# Side-chain swaps in a minibinder for Arabidopsis HCS1

The target is chloroplastic biotin--protein ligase 1 (HCS1) from Arabidopsis thaliana.

Target sequence: AMESDASCSLVLCGKSSVETEVAKGLKNKNSLKLPDNTKVSLILESEAKNLVKDDDNSFNLSLFMNSIITHRFGRFLIWSPRLSSTHDVVSHNFSELPVGSVCVTDIQFKGRGRTKNVWESPKGCLMYSFTLEMEDGRVVPLIQYVVSLAVTEAVKDVCDKKGLPYIDVKIKWPNDLYVNGLKVGGILCTSTYRSKKFNVSVGVGLNVDNGQPTTCLNAVLKGMAPESNLLKREEILGAFFHKFEKFFDLFMDQGFKSLEELYYRTWLHSEQRVIVEDKVEDQVVQNVVTIQGLTSSGYLLAVGDDNQMYELHPDGNSFDFFKGLVRRKI

Starting binder sequence: MTIKITFKIESNGLYITVEVTVSDPEEAAEVFRWLLELAEKFGVEKVEIEVRVEENGKTYKFTVKAETPEEALRILEEIIKRVKEL

This is the structural model for those sequences.
């Protein structure tokens, strides 16, 4: 079939009358666009009852919106049962959407990560993207660390409130989330600078209730407490925005330093010893370093056994933290 | 005159696109210097910048590809000279 015939329905949902009036305006003007000339139909939540009754596992708009206590983030939601990319929705329509808008889908079939391959994200995965603004480009890369922290703290918060055992979600630098050595999530940040502001779009994928391709949070819970209540995507997303808005305010007011201690407690790399390989005069030279934290620019800071400081970069190094080896890229 | 500058940073998990629109070549020069400082902060080794100029109903496009920020700056300064002549 021709891709030019593809269509997409986007359900618009606002927390309050202010956001609902925005949704009506968007629908009346048919203002939202997707790449690849996909035809977009905008549907108000009040009109969408038939979309949700065919699948018990669909994202529950009312459950999510009832959980929202934020003042900025998560108050305007865009949902579709299937999307090519939640990130494309918010990034291509940044100027049309309230800042802090979130797009959620049940199935994503052209998701983006650090690889160039396109894949379909399975149902049960929490797939969302949201927007924010910043003025200082020097700290924009650090936003991905604030988001990582908010995800881990949201999972902790939901587990605690439901009386569930602790799921030890760890942050693998720079933008991955792990449980028991297996990836459960990832974060993608993009930014456009316009009108003296950085327009930041954040995409998050988190394996909450999907069985493939790796593990998920509910599988871990069943292994720990087989008779426990399971996590819901809506609960985690609501908790995420509560934590993120608080952390974002601290970050913007006091810098990442205000969050560092909490971040390092969930960080996979604290005090990790790795071997850094360099090429000197056509010989491989190995130096043992101990990971200390992040530099002010958001790269890895390490100290060698020689007490010299090292800054490690994603583009300049190949990382295998599970084998304890970091190689410089050619 | 409308000058649109597009700079993309793509590195292992970090994607930043900077789009700036300015109305004269001197503002563009300041943006170029700032963009190269940003590239250094993100550890970008190769510089690729697209400059699109609209003047009197005509569109001009320049692409900068450089192996170092210093090389990029020299090319961008030459572009500024050409834009001033439009």
């Amino acid at each position: 079939a021709m891709e030019s015939d593809a269509s997409c329905s986007l359900v618009l949902c606002g927390k309050s009358s202010v956001e609902t009036e925005v949704a009506k305006g968007l629908k009346n003007k048919n203002s939202l666009k997707l790449p690849d000339n996909t035809k977009v139909s905008l549907i108000l939540e009040s009109e969408a009852k038939n979309l949700v009754k065919d699948d018990d596992n669909s994202f529950n708009l009312s459950l999510f919106m009832n959980s929202i206590i934020t003042h900025r983030f998560g108050r305007f939601l865009i949902w579709s049962p299937r999307l090519s990319s939640t990130h494309d929705v918010v990034s291509h329509n940044f100027s049309e959407l309230p800042v802090g808008s979130v797009c959620v889908t049940d199935i994503q079939f052209k998701g983006r990560g650090r690889t160039k391959n396109v894949w379909e994200s399975p149902k049960g995965c929490l797939m969302y993207s949201f927007t924010l603004e910043m003025e200082d480009g020097r700290v924009v890369p650090l936003i991905q660390y604030v988001v990582s922290l908010a995800v881990t703290e949201a999972v902790k918060d939901v587990c605690d409130k439901k009386g569930l055992p602790y799921i030890d979600v760890k942050i693998k630098w720079p933008n991955d989330l792990y449980v028991n050595g297996l990836k459960v999530g990832g974060i993608l940040c993009t930014s456009t600078y316009r009108s003296k502001k950085f327009n930041v779009s954040v995409g998050v994928g988190l394996n909450v209730d999907n069985g493939q391709p790796t593990t998920c949070l509910n599988a871990v819970l069943k292994g720990m407490a087989p008779e426990s209540n399971l996590l819901k995507r809506e609960e985690i997303l609501g908790a995420f925005f509560h934590k993120f808005e608080k952390f974002f305010d601290l970050f913007m007011d006091q810098g990442f330093k205000s969050l560092e201690e909490l971040y390092y407690r969930t960080w996979l790399h604290s005090e990790q010893r790795v071997i850094v390989e360099d090429k000197v005069e056509d010989q491989v030279v190995q130096n043992v370093v101990t990971i200390q934290g992040l530099t002010s620019s958001g790269y890895l800071l390490a100290v060698g056994d020689d007490n010299q400081m090292y800054e490690l970069h994603p583009d300049g190094n190949s990382f295998d933290f599970f084998k304890g080896l970091v190689r410089r890229k050619i | 005159m409308t000058i649109k500058i597009t700079f993309k940073i793509e590195s292992n998990g970090l994607y930043i696109t900077v789009e700036v629109t300015v109305s004269d070549p001197e503002e563009a020069a300041e943006v170029f210097r700032w963009l190269l400082e940003l590239a250094e902060k993100f550890g970008v080794e190769k510089v690729e910048i697209e400059v699109r100029v609209e003047e009197n109903g005509k569109t001009y496009k320049f692409t900068v590809k450089a192996e170092t920020p210093e090389e990029a700056l020299r090319i961008l300064e030459e572009i500024i000279k050409r834009v001033k002549e439009l």

Every structure here, and every rise, fall or standstill in affinity, is computed rather than measured.

## p.Lys8Thr/p.Tyr15Thr/p.Thr17Tyr

What do three swaps across the binder's first two strands do? Predicted affinity stays just as poor. Neither design settles convincingly on the target, so there are no reliable contacts to compare. The starting design remains the incumbent, the best so far.

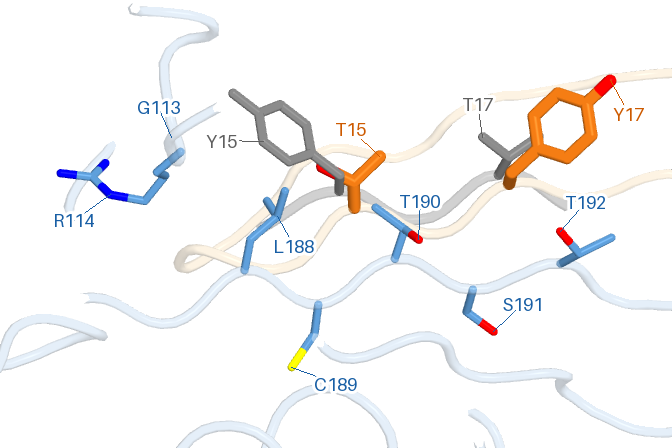
Binder swaps p.Tyr15Thr/p.Thr17Tyr near target Leu188 to Thr192, with old side chains gray, new ones orange and target residues blue. The close-ups each come from a single predicted structure, whose polar contacts are dashed; the text counts only contacts that most of the models share.

## p.Tyr15Glu/p.Thr17Val/p.Glu19Thr

And if all the swaps fall along the binder's second strand? Predicted affinity is again unchanged. Moving a glutamate along the strand and removing an aromatic ring leaves the placement uncertain, and the mutant is set aside.

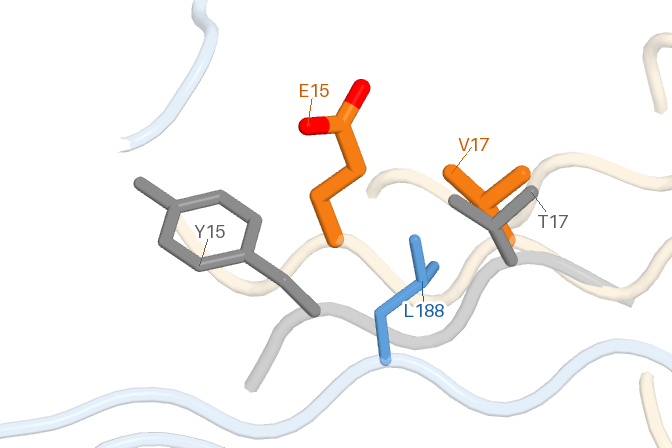
Swaps p.Tyr15Glu/p.Thr17Val near target Leu188, with the old binder laid onto the new pose.

## p.Leu14Phe/p.Tyr15Thr/p.Thr17Glu/p.Phe42Leu

What comes of changing the second strand together with the first helix? Predicted affinity is higher, and this mutant becomes the incumbent. Its placement is still uncertain, so contacts cannot explain the gain, and no single swap can claim it.

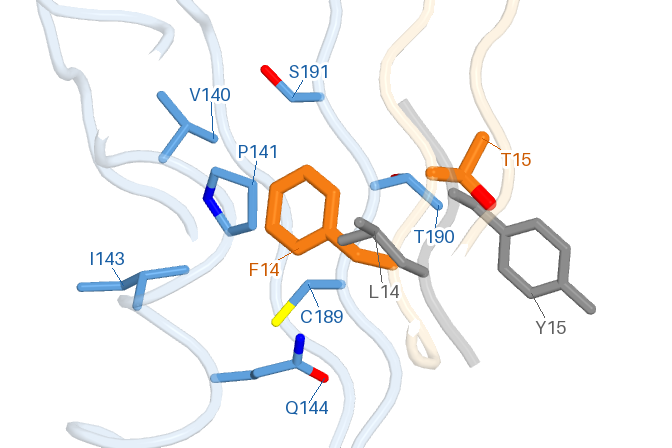
Swaps p.Leu14Phe/p.Tyr15Thr near target Val140, Gln144 and Ser191.

## p.Phe14Met

Does it matter whether binder position 14 carries a ring or a flexible chain? Predicted affinity is far higher with methionine, and the swap is kept.

The binder now has a well-defined position. Met14, on its second strand, nestles between the target's helical Val140, Ile143 and Gln144 and strand residues Cys189, Thr190, Ser191 and Val200. An unbranched hydrophobic chain probably bends into a space that suits a rigid ring poorly.

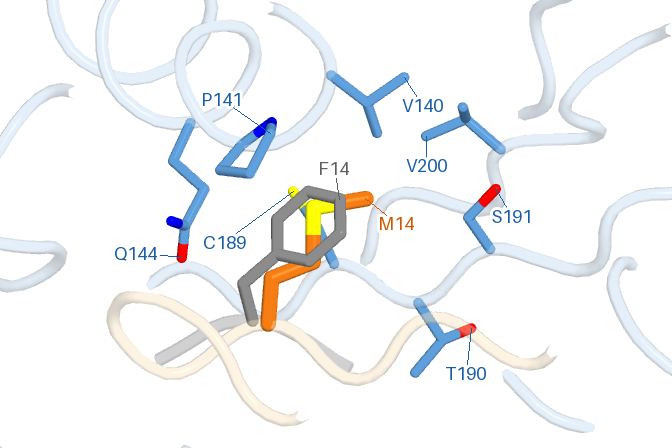
Swap p.Phe14Met among target Val140, Gln144, Cys189 and Val200.

## p.Ser11Val/p.Gly13Glu/p.Met14Val/p.Leu42Gln

How does valine at 14 fare alongside two nearby swaps and a polar helix residue? Predicted affinity is far lower, so the incumbent stays.

No reliable placement survives. Valine may be too short to replace binder Met14, but there are other suspects: Val11 cannot make Ser11's side-chain hydrogen bond to target Tyr299, and Gln42 puts an amide where leucine lay against target Arg138 and Pro141.

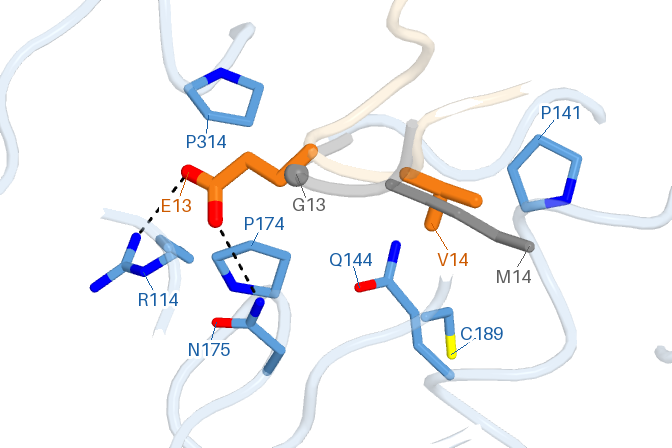
Swaps p.Gly13Glu/p.Met14Val near target Arg114, Gln144 and Cys189.

## p.Met14Leu/p.Leu42Phe

What if binder positions 14 and 42 return to their starting residues? The mutant has much lower predicted affinity and is dropped.

The binder docks differently. Leu14 meets target Trp173 and Phe321 instead of methionine's pocket, while Phe42 lies against target Trp173, Ser297 and Gly298. Branched leucine may fit that pocket badly, though the two swaps are not separated here.

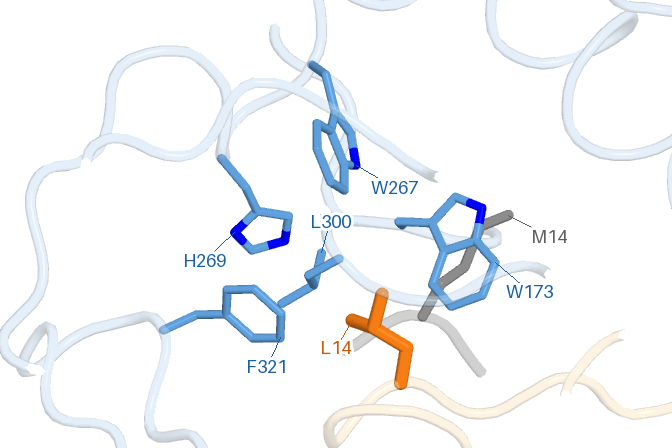
Swap p.Met14Leu near target Trp173 and Phe321, with the old binder laid onto the new pose.

## p.Glu10Ser/p.Ser11Trp/p.Asn12Val/p.Trp34Met/p.Leu38Lys

What happens when binder residues 10 to 12 and two helix positions change at once? Predicted affinity falls steeply, and the incumbent holds.

The placement becomes uncertain. Valine lacks the amide through which binder Asn12 bonded to target Tyr145 and Gly298. Binder Trp34 had leaned on target Tyr193 and Phe198, and Leu38 on target Gly137, Arg138 and Phe198, where the arginine might repel a lysine. Any of these changes could contribute.

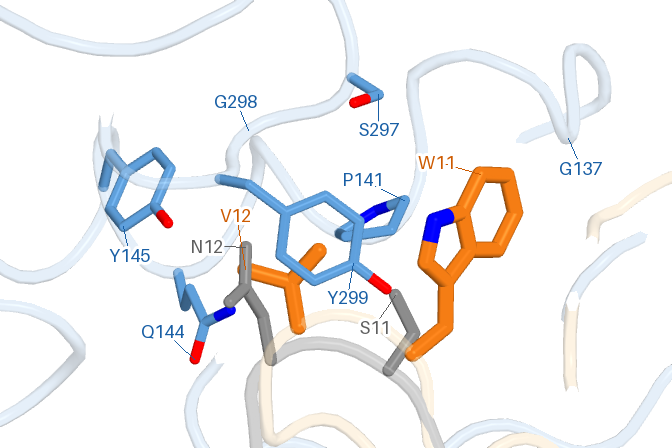
Swaps p.Ser11Trp/p.Asn12Val near target Gln144, Tyr145 and Tyr299.

## p.Ser11Ala/p.Asn12Met/p.Gly13Lys/p.Thr15Glu/p.Leu42Phe

How about reworking the binder's turn and its flanks while restoring Phe42? This gives higher predicted affinity and a new incumbent.

Binder positions 11 and 12 give up their side-chain hydrogen bonds, but Met12 keeps the backbone bond to target Gln144 and spreads over Pro141, Trp173 and Ser297 to Tyr299. Binder Lys13 reaches target Pro174, while Glu15 and Phe42 retain their predecessors' contacts. Broader nonpolar contact may explain the joint gain. Since Phe42 is tolerated here, Leu14 looks the likelier culprit in p.Met14Leu/p.Leu42Phe.

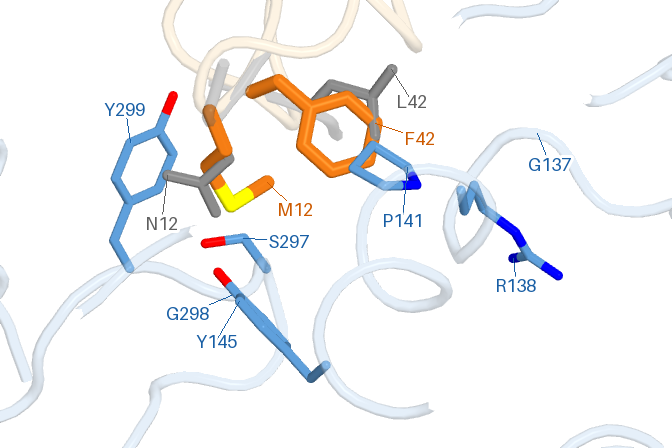
Swaps p.Asn12Met/p.Leu42Phe near target Arg138, Pro141 and Tyr299.

## p.Glu37Leu/p.Lys41Glu

What follows from rearranging charge on the binder's first helix? Predicted affinity is lower, and neither swap is kept.

An acid beside target Arg138 might seem attractive, yet binder Glu41 touches it without forming a salt bridge and loses lysine's contact with target Ser297. Binder Leu38 also slips off Arg138. Position 37 makes no lasting contact either way.

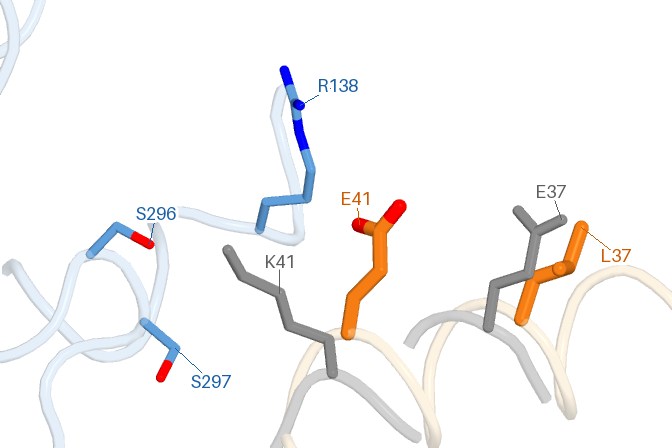
Swaps p.Glu37Leu/p.Lys41Glu with target Arg138, Ser296 and Ser297.

## p.Met12Asp/p.Met14Leu/p.Glu15Met

Suppose the binder loses its methionines at 12 and 14 and gains one at 15? Predicted affinity is far lower, leaving the incumbent in place.

The binder shifts, and Leu14 again ends up at target Trp173, outside the pocket. Binder Asp12 hydrogen-bonds to target His313 but sits near the like-charged Asp315. Binder Met15 only grazes the target, and its position's backbone pairing with target Ser191 is gone.

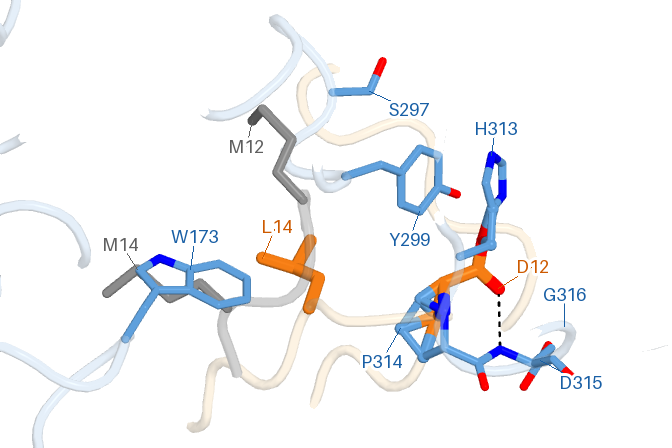
Swaps p.Met12Asp/p.Met14Leu near target Trp173, His313 and Asp315, with the old binder laid onto the new pose.

## p.Val31Ile/p.Arg82Leu/p.Val83Ile

Do more hydrophobic residues in the binder's two helices change anything? They lower predicted affinity and are discarded.

None steadily touches the target, before or after. Elsewhere, binder Met12 loses target Trp173 and binder Glu10 approaches target Asp315, although Lys13 and Met14 gain contacts. The effect is presumably indirect.

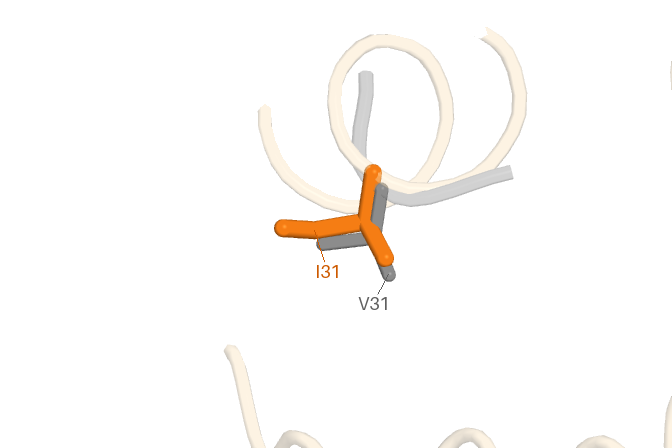
Swap p.Val31Ile, with no target residue close enough to draw.

## p.Val44Ala/p.Lys46Glu

What about the loop after the binder's first helix? Predicted affinity comes out lower, so the incumbent continues.

Neither position has a steady target partner. Binder Met14 trades target Gln144 for Val200, Lys13 gains target Gly316, and Lys41 loses target Arg138. These mixed shifts offer no clear explanation.

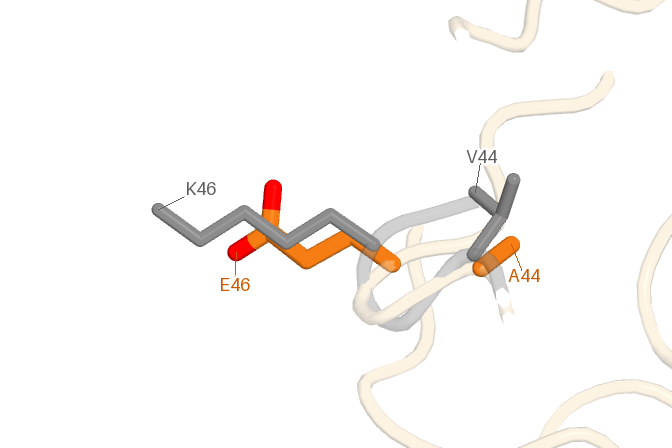
Swaps p.Val44Ala/p.Lys46Glu, with no target residue close enough to draw.

## p.Val18Ile/p.Val20Ile/p.Lys41Trp

How does added bulk on the second strand and first helix play out? Predicted affinity rises, and this mutant takes over as incumbent.

Binder Trp41 keeps lysine's contacts with target Arg138 and Ser297, adds Ser296, and hydrogen-bonds to the Arg138 backbone. Both isoleucines stay against target Tyr193, with Ile18 also reaching target Phe198, and binder Ile16 regains contact with target Val140. Fuller packing probably helps, though the credit cannot be divided.

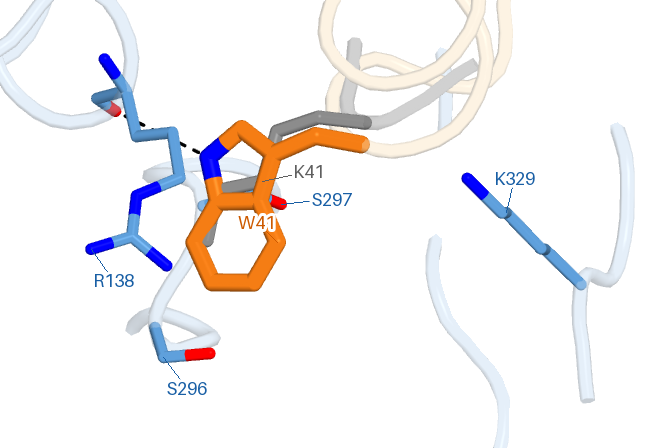
Swap p.Lys41Trp near target Arg138, Ser296 and Ser297.

## p.Lys13Leu/p.Gly43Glu

What if one binder loop loses a positive charge and another gains a negative one? Predicted affinity is about the same, and the incumbent is retained.

Binder Leu13 gives up lysine's hydrogen bond to target Asn317 while adding contact with Pro314 and Gly316. Where glycine only brushed target His313, Glu43 bonds to it and Arg327 and forms a salt bridge with Lys329, but lies near the target's acidic Glu311. Binder Glu19 loses its salt bridge to target Arg194, and Met12 loses some packing. Gains and losses appear to cancel.

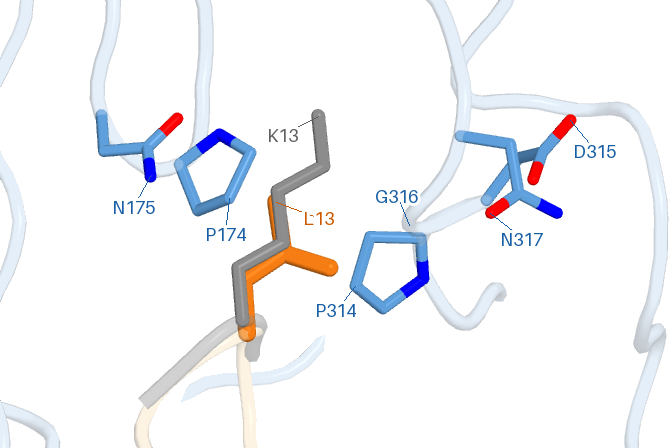
Swap p.Lys13Leu near target Pro174, Pro314, Gly316 and Asn317.

## What HCS1 wants from a binder

The best design overall is the incumbent produced by p.Val18Ile/p.Val20Ile/p.Lys41Trp, with a confidently modelled interface and far higher predicted affinity than the start.

Final binder sequence: MTIKITFKIEAMKMEIEIEITVSDPEEAAEVFRWLLELAEWFGVEKVEIEVRVEENGKTYKFTVKAETPEEALRILEEIIKRVKEL

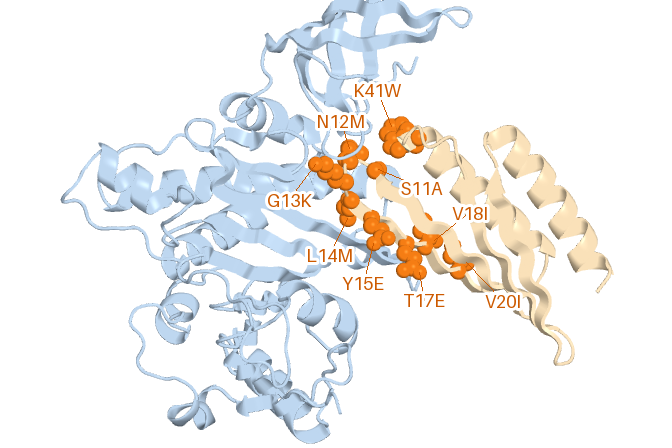
The final complex, with the target pale blue, the binder pale orange and side chains that differ from the start as orange spheres.

The predictions most clearly favor methionine at binder position 14, lodged between the target's Val140 to Gln144 helix segment and its Cys189 strand. Other preferences rest on combined swaps. They favor a flexible hydrophobic Met12 near target Pro141 and Tyr299, and a binder strand whose Glu15 and Glu17 backbones pair with the target strand at Ser191 and Tyr193. Binder Ile16, Ile18, Ile20 and Trp34 supply nonpolar cover around target Tyr193 and Phe198, while bulky Leu38, Trp41 and Phe42 surround target Arg138.

The predictions disfavor phenylalanine at binder position 14, and combinations that put a branched residue there, charge at 12 or 38, or an acid at 41. Swaps away from the interface can also cost predicted affinity, and a new salt bridge need not raise it.